# Tuning a nanobody against group 10 secretory phospholipase A2

The target is mouse group 10 secretory phospholipase A2, an enzyme that hydrolyzes phospholipids. The site spans helices and loops, mixing many hydrophobic side chains with a few polar ones.

Target sequence: GLLELAGTLDCVGPRSPMAYMNYGCYCGLGGHGEPRDAIDWCCYHHDCCYSRAQDAGCSPKLDRYPWKCMDHHILCGPAENKCQELLCRCDEELAYCLAGTEYHLKYLFFPSILCEKDSPKCN

Starting nanobody: QVQLVESGGGLVQAGGSLRLSCAASGFRVSENLSAWYRQAPGKQRELVAAIDNRGTPEYADFVKGRFTISRGNAKNTVYLQMNSLSVEDTAVYYCATLVPIIPVIGRVYWGQGTQVTVSS

Here is the predicted structure of the unmutated complex.
């Protein structure tokens, strides 16, 4: 769920999870258009990951999953079902993706009207 | 109700300094991400600086070393100290804050702006 998403981002760092709540075309609520930078691409791929989990019958924003923070690394599990494993992997991938990026302040609070109507296809 | 009120703008000579204040109500600046934007006549609004809930500042490239964003938690206020001002810094300066609604989702609130004019 979103609680685990916030926690996993906080675990890996280095930025506060708040830095990504409204960034580019894909970080935050929904999204469309061409991802603006590496951070936005991370968020785009995470949206795709959640879409795949939803197609598998999971509720990415609500489903809880077990995980631990160990020295800035995410340890998923032990999972009791497939959704817990899938969702932890989605959030883990996002957290590591974001940690390797440069932050571009020009994309903070980016207006959605500047995002194209069409999106790249997931895959 | 969330409100942001900017103050401290005015007329200043090139090379001078100003300190902008953004007084906040309806939320705690220590728990939120806040930013300063500016808009010059005929130009689009651009980000100047941001400070997150951990107190970590970030700056636009054009600011490099001249401005400092900070917050006073006791006064629930975000500040922008602007030094070595040039005519290019002339703009209306706006305060903005991201207030979380639920984890990882938030709403952005804007102030009304304060005018900064730098004369040569």
């Amino acid at each position: 769920g979103l609680l685990e998403l916030a926690g996993t981002l906080d675990c890996v760092g280095p930025r506060s999870p708040m830095a990504y709540m409204n960034y580019g075309c894909y970080c935050g609520l929904g999204g469309h258009g061409e991802p603006r930078d590496a951070i936005d691409w991370c968020c785009y791929h995470h949206d795709c990951c959640y879409s795949r989990a939803q197609d598998a019958g999971c509720s990415p924003k609500l489903d809880r999953y077990p995980w631990k923070c160990m020295d800035h690394h995410i340890l998923c599990g032990p999972a009791e079902n497939k959704c817990q494993e899938l969702l932890c992997r989605c959030d883990e991938e996002l957290a590591y993706c974001l940690a390797g990026t440069e932050y571009h302040l020009k994309y903070l609070f980016f207006p959605s009207i500047l995002c194209e109507k069409d999106s790249p296809k997931c895959n | 109700q969330v409100q942001l009120v900017e103050s401290g703008g005015g007329l200043v000579q090139a090379g001078g300094s100003l300190r902008l204040s953004c007084a906040a109500s309806g939320f705690r600046v220590s728990e939120n991400l806040s930013a300063w934007y500016r808009q010059a006549p005929g130009k689009q609004r651009e980000l100047v600086a941001a400070i997150d809930n951990r107190g970590t500042p970030e700056y636009a490239d054009f600011v490099k070393g001249r401005f400092t964003i900070s917050r006073g938690n006791a006064k629930n206020t975000v500040y922008l100290q602007m030094n070595s001002l040039s005519v290019e810094d002339t703009a209306v300066y706006y305060c903005a804050t991201l207030v979380p609604i639920i984890p990882v989702i938030g709403r952005v609130y804007w102030g009304q702006g304060t005018q900064v004019t730098v004369s040569s």

Residues are numbered sequentially along each chain, not by an antibody scheme. All structures and changes in binding described here come from computation, not measurement.

## 1. Position 53

Problem: What does aspartate in place of Asn53, in the binder's CDR2 loop, do?

Solution: It is predicted to stabilize the complex and is carried forward. Both side chains hydrogen-bond to target Ser16 and rest against target Met18, so the contacts do not explain the gain.

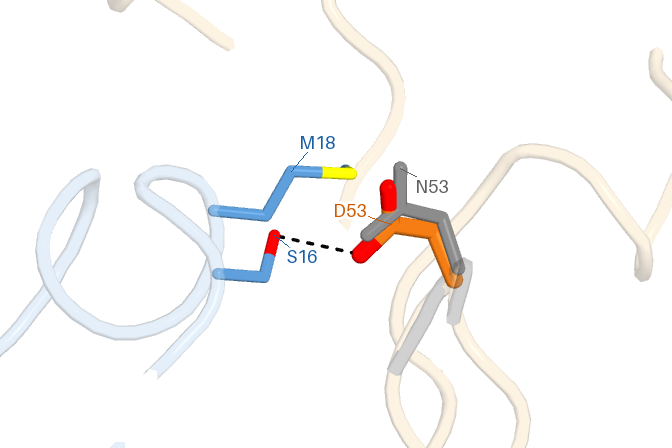
Aspartate (orange) in place of Asn53 (gray), with target Ser16 and Met18 (blue). Here and below, any dashes link polar atoms that lie close in one sampled model; the text goes by what most predictions agree on, which may be fewer bonds.

## 2. Position 54

Problem: How does serine in place of Arg54, also in CDR2, fare?

Solution: This variant is expected to be a weaker binder and is dropped. Arginine forms a salt bridge with target Asp10, hydrogen-bonds to the backbone of target Pro14 and touches target Ser16. Serine, short and neutral, holds no lasting contact.

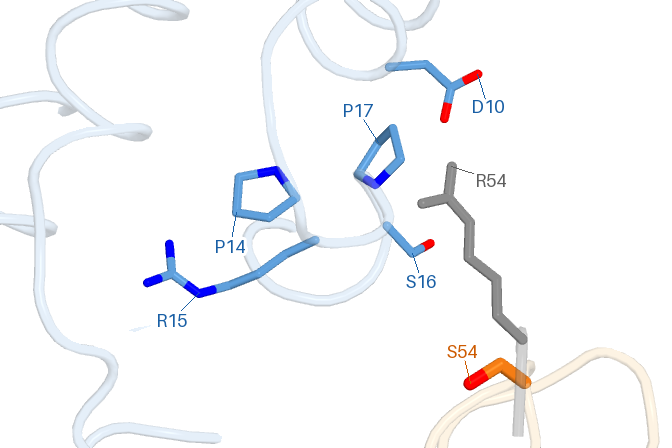
Serine in place of Arg54, with target Asp10, Pro14 and Ser16.

## 3. Position 106

Problem: What follows from aspartate in place of Gly106 in CDR3?

Solution: The mutation is predicted to destabilize the complex greatly. Glycine only grazes target Met21, and with aspartate the binder cannot be placed reliably. The loop may need glycine's flexibility or small size.

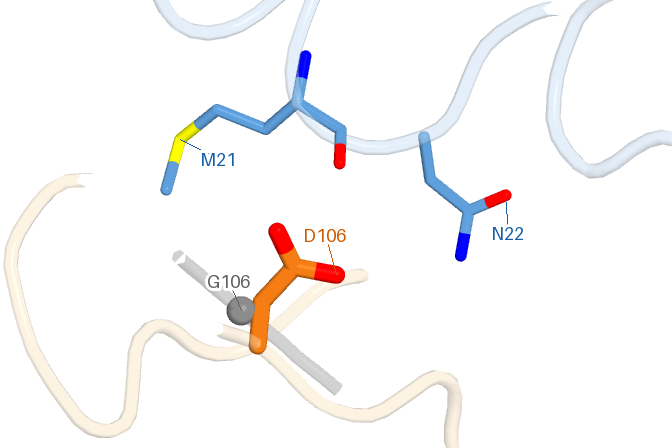
Aspartate in place of Gly106, with target Met21 and Asn22.

## 4. Position 104

Problem: Does alanine in place of Val104, in CDR3, matter?

Solution: The score is essentially unchanged, and valine stays. Valine meets target Leu2, Leu5 and Ala6; alanine loses only the last, suggesting that this contact adds little.

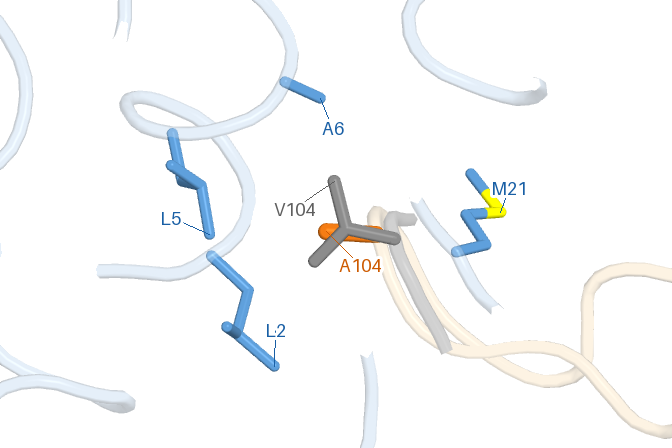
Alanine in place of Val104, with target Leu2, Leu5 and Ala6.

## 5. Position 100

Problem: What about tryptophan in place of Pro100 in CDR3?

Solution: A much weaker binder is expected. Proline lies against target Met18 and Met21, whereas tryptophan yields no trustworthy model of the complex. Its bulky rings may not fit.

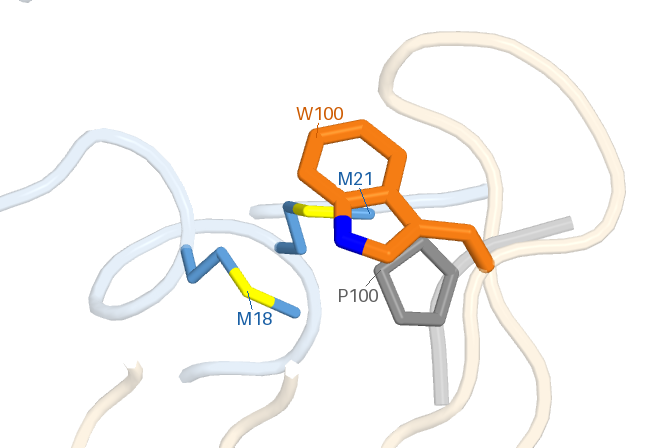
Tryptophan in place of Pro100, with target Met18 and Met21.

## 6. Position 103

Problem: How does CDR3 respond to valine in place of Pro103?

Solution: Predicted stability is about the same, and proline stays. Both contact target Leu2 and Leu3, so either compact nonpolar side chain seems to serve.

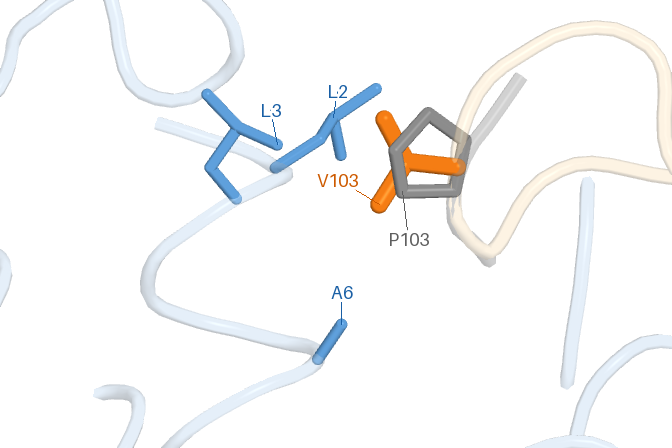
Valine in place of Pro103, with target Leu2 and Leu3.

## 7. Position 59

Problem: What does leucine in place of Tyr59, in CDR2, change?

Solution: The variant scores about level with the best design so far and is not kept. Either residue only brushes target Leu105. Binder Val108 loses contact with target Asn22, apparently at little cost.

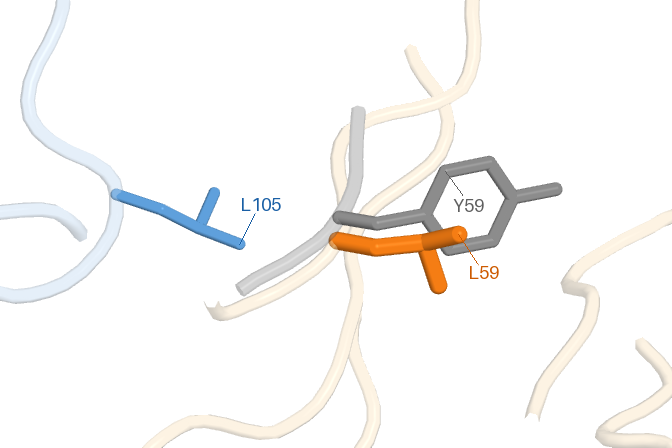
Leucine in place of Tyr59, with target Leu105.

## 8. Position 104

Problem: What happens with methionine in place of Val104?

Solution: It is predicted to stabilize the complex greatly and joins Asp53 in the best design so far. Methionine gives up target Leu2, keeps target Leu5 and Ala6, and reaches target Pro17 and Met21. Its long, flexible chain probably fills hydrophobic space beyond the reach of valine or alanine.

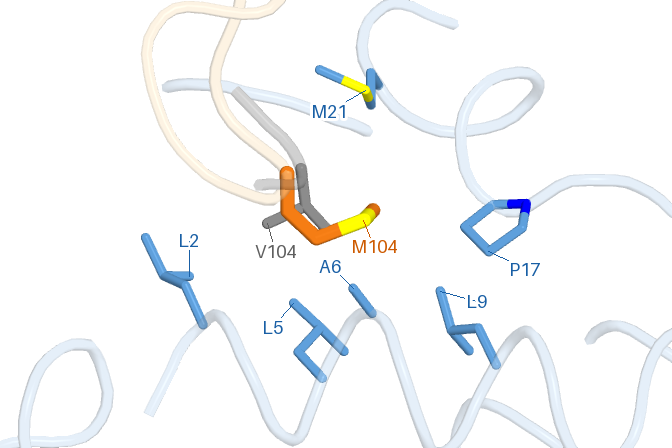
Methionine in place of Val104, with target Leu5, Ala6, Pro17 and Met21.

## 9. Positions 98 and 105

Problem: How do tyrosine in place of Leu98 and leucine in place of Ile105 fare together in CDR3?

Solution: The pair is far inferior by the score. Tyrosine retains target Met21 and Phe109 but loses target Met18, and leucine only skims target Leu2 and Leu29, where isoleucine sits snugly. Neighboring contacts also shift, and this variant alone cannot apportion the damage.

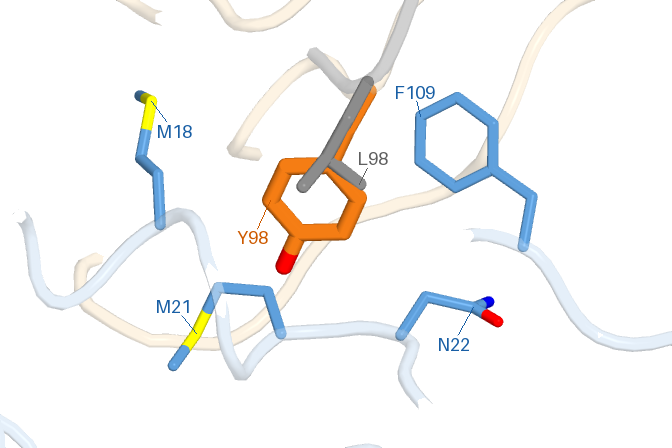
Tyrosine in place of Leu98, with target Met18, Met21 and Phe109.

## 10. Position 53

Problem: What does methionine in place of Asp53 do?

Solution: Strong destabilization is predicted. Methionine still touches target Met18 but loses the hydrogen bond to target Ser16, a likely cause. Binder Leu33 also parts from target Met18, and binder Arg54 from target Ser16.

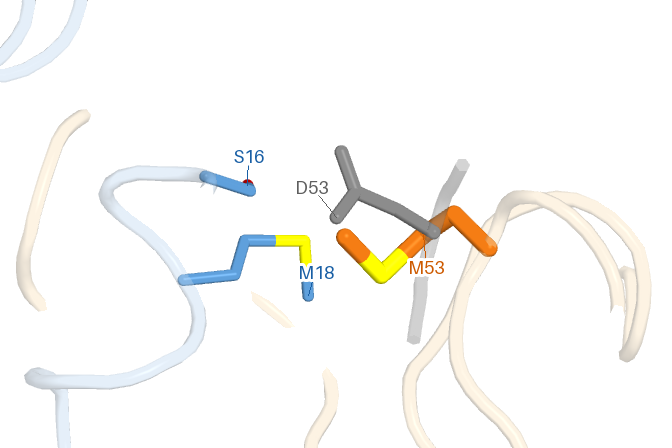
Methionine in place of Asp53, with target Ser16 and Met18.

## 11. Position 53

Problem: And tyrosine in place of Asp53?

Solution: This is expected to be a far weaker binder. Tyrosine meets target Ser16 without a hydrogen bond and leaves target Met18, while binder Arg54 loses its contacts, salt bridge included. New contacts elsewhere suggest that the ring shifts the whole binder.

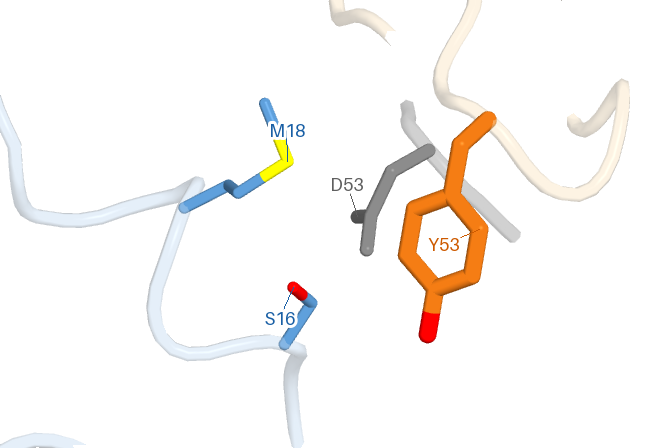
Tyrosine in place of Asp53, with target Ser16 and Met18.

## 12. Positions 32 and 98

Problem: What comes of aspartate in place of Asn32, in CDR1, with isoleucine in place of Leu98?

Solution: By the score, the variant is inferior. Binder residue 32 hardly reaches target Met18 either way, and isoleucine loses leucine's contact with it. Binder Leu33 leaves target Phe109 and gains target Ala19, and binder Arg54 loses its hydrogen bond to target Pro14. Neither mutation is tested alone.

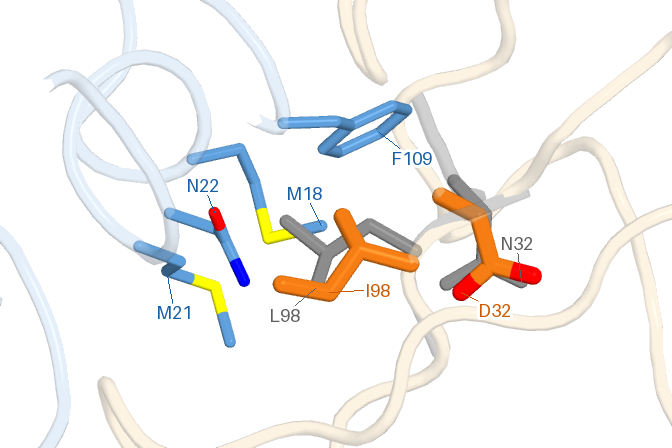
Aspartate in place of Asn32 and isoleucine in place of Leu98, with target Met18, Met21 and Phe109.

## 13. Positions 54 and 100

Problem: How does lysine in place of both Arg54 and Pro100 fare?

Solution: A stronger binder is expected, and both mutations are kept. Lys54 preserves the salt bridge to target Asp10 and the contact with target Ser16, though not the bond to target Pro14. Lys100 only grazes target Met18 and Met21.

Binder Asp52, Glu58 and Met104 gain contacts with target Ser16, Tyr103 and Leu9, respectively, while several contacts with target Leu108 and Phe109 disappear. The benefit may lie in this resettling, but neither lysine can be credited alone.

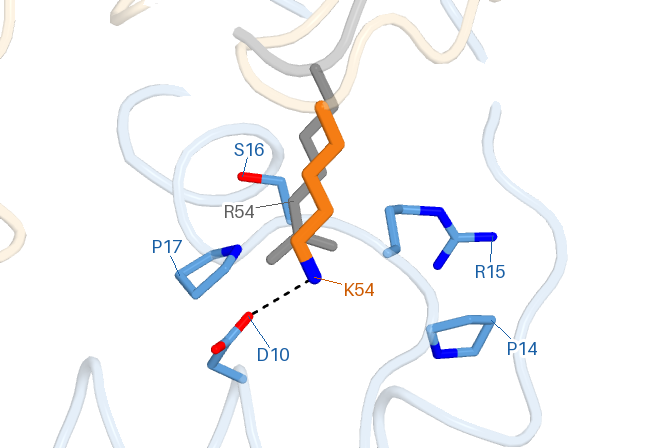
Lysine in place of Arg54, with target Asp10, Pro14 and Ser16.

## 14. Positions 33 and 52

Problem: What about tryptophan in place of Leu33, in CDR1, with glycine in place of Asp52, in CDR2?

Solution: Together they are predicted to destabilize the complex. Tryptophan keeps target Met18 and adds target Ala19 and Leu108, but glycine releases target Ser16, and binder Lys54 loses its salt bridge. The added contacts apparently cannot offset a loosened CDR2.

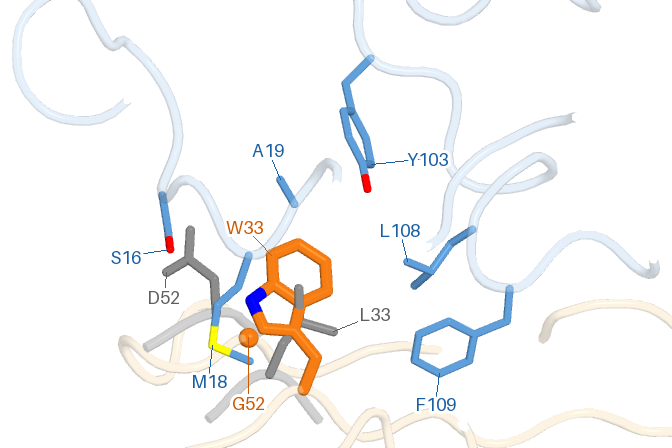
Tryptophan in place of Leu33 and glycine in place of Asp52, with target Ser16, Met18, Ala19 and Leu108.

## 15. Position 98

Problem: What does tyrosine in place of Leu98 do alone?

Solution: It is far inferior by the score to the best design so far. Contact with target Met18 again disappears; binder Met104 also loses target Leu9, and binder Trp110 loses target Phe109. Since isoleucine misses target Met18 too, leucine's shape seems to matter.

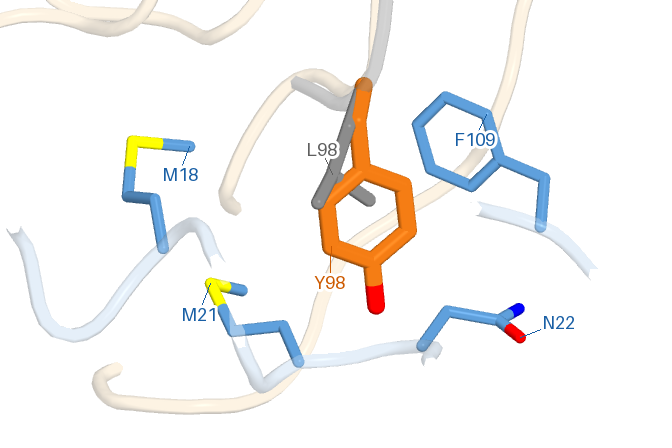
Tyrosine in place of Leu98, with target Met18, Met21 and Phe109.

## 16. Position 53

Problem: With both lysines present, how does tyrosine in place of Asp53 fare?

Solution: Much weaker binding is again predicted. The hydrogen bond to target Ser16, the contact with target Met18 and the neighboring salt bridge all vanish. Contacts regained with target Leu108 and Phe109 do not appear to compensate.

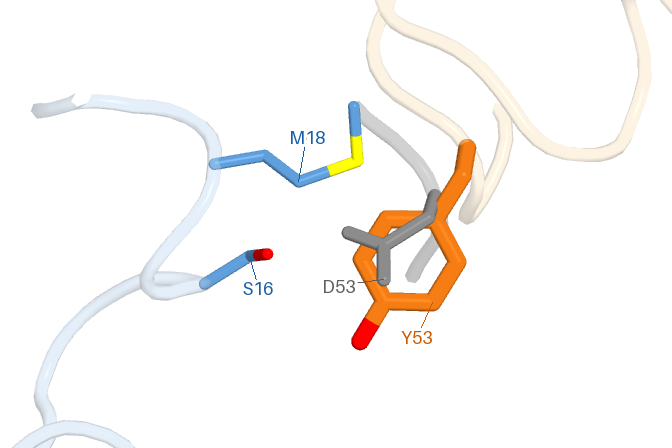
Tyrosine in place of Asp53, with target Ser16 and Met18.

## The design and its lessons

The best design overall carries Asp53, Lys54, Lys100 and Met104. It is expected to be a far stronger binder than the start, and its interface is modelled with confidence.

Final sequence: QVQLVESGGGLVQAGGSLRLSCAASGFRVSENLSAWYRQAPGKQRELVAAIDDKGTPEYADFVKGRFTISRGNAKNTVYLQMNSLSVEDTAVYYCATLVKIIPMIGRVYWGQGTQVTVSS

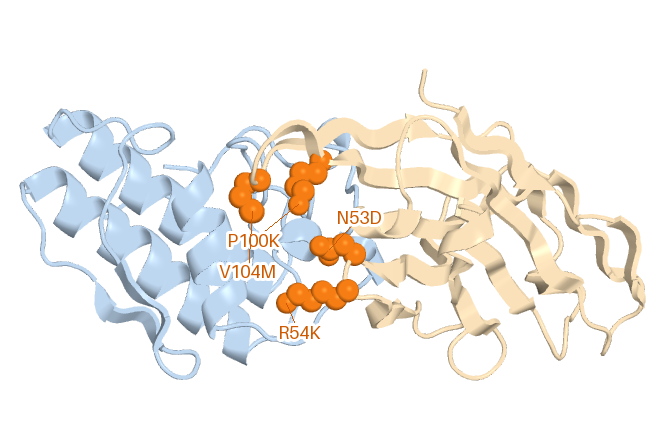
The final complex, with the target pale blue, the binder pale orange and mutated side chains as orange spheres.

The predictions favor a hydrophobic CDR3 contact beside a polar CDR2 anchor. In CDR3, that means a long, flexible methionine at 104, reaching target Pro17 and Met21, and leucine at 98, spanning target Met18, Met21 and Phe109. In CDR2, it means aspartate at 53, hydrogen-bonded to target Ser16, and a long, positive side chain at 54, paired with target Asp10.

Binder positions 59 and 103 look more tolerant. The predictions disfavor large side chains at binder position 53, serine at 54, bulky aromatics at 98 or 100, and aspartate in place of Gly106.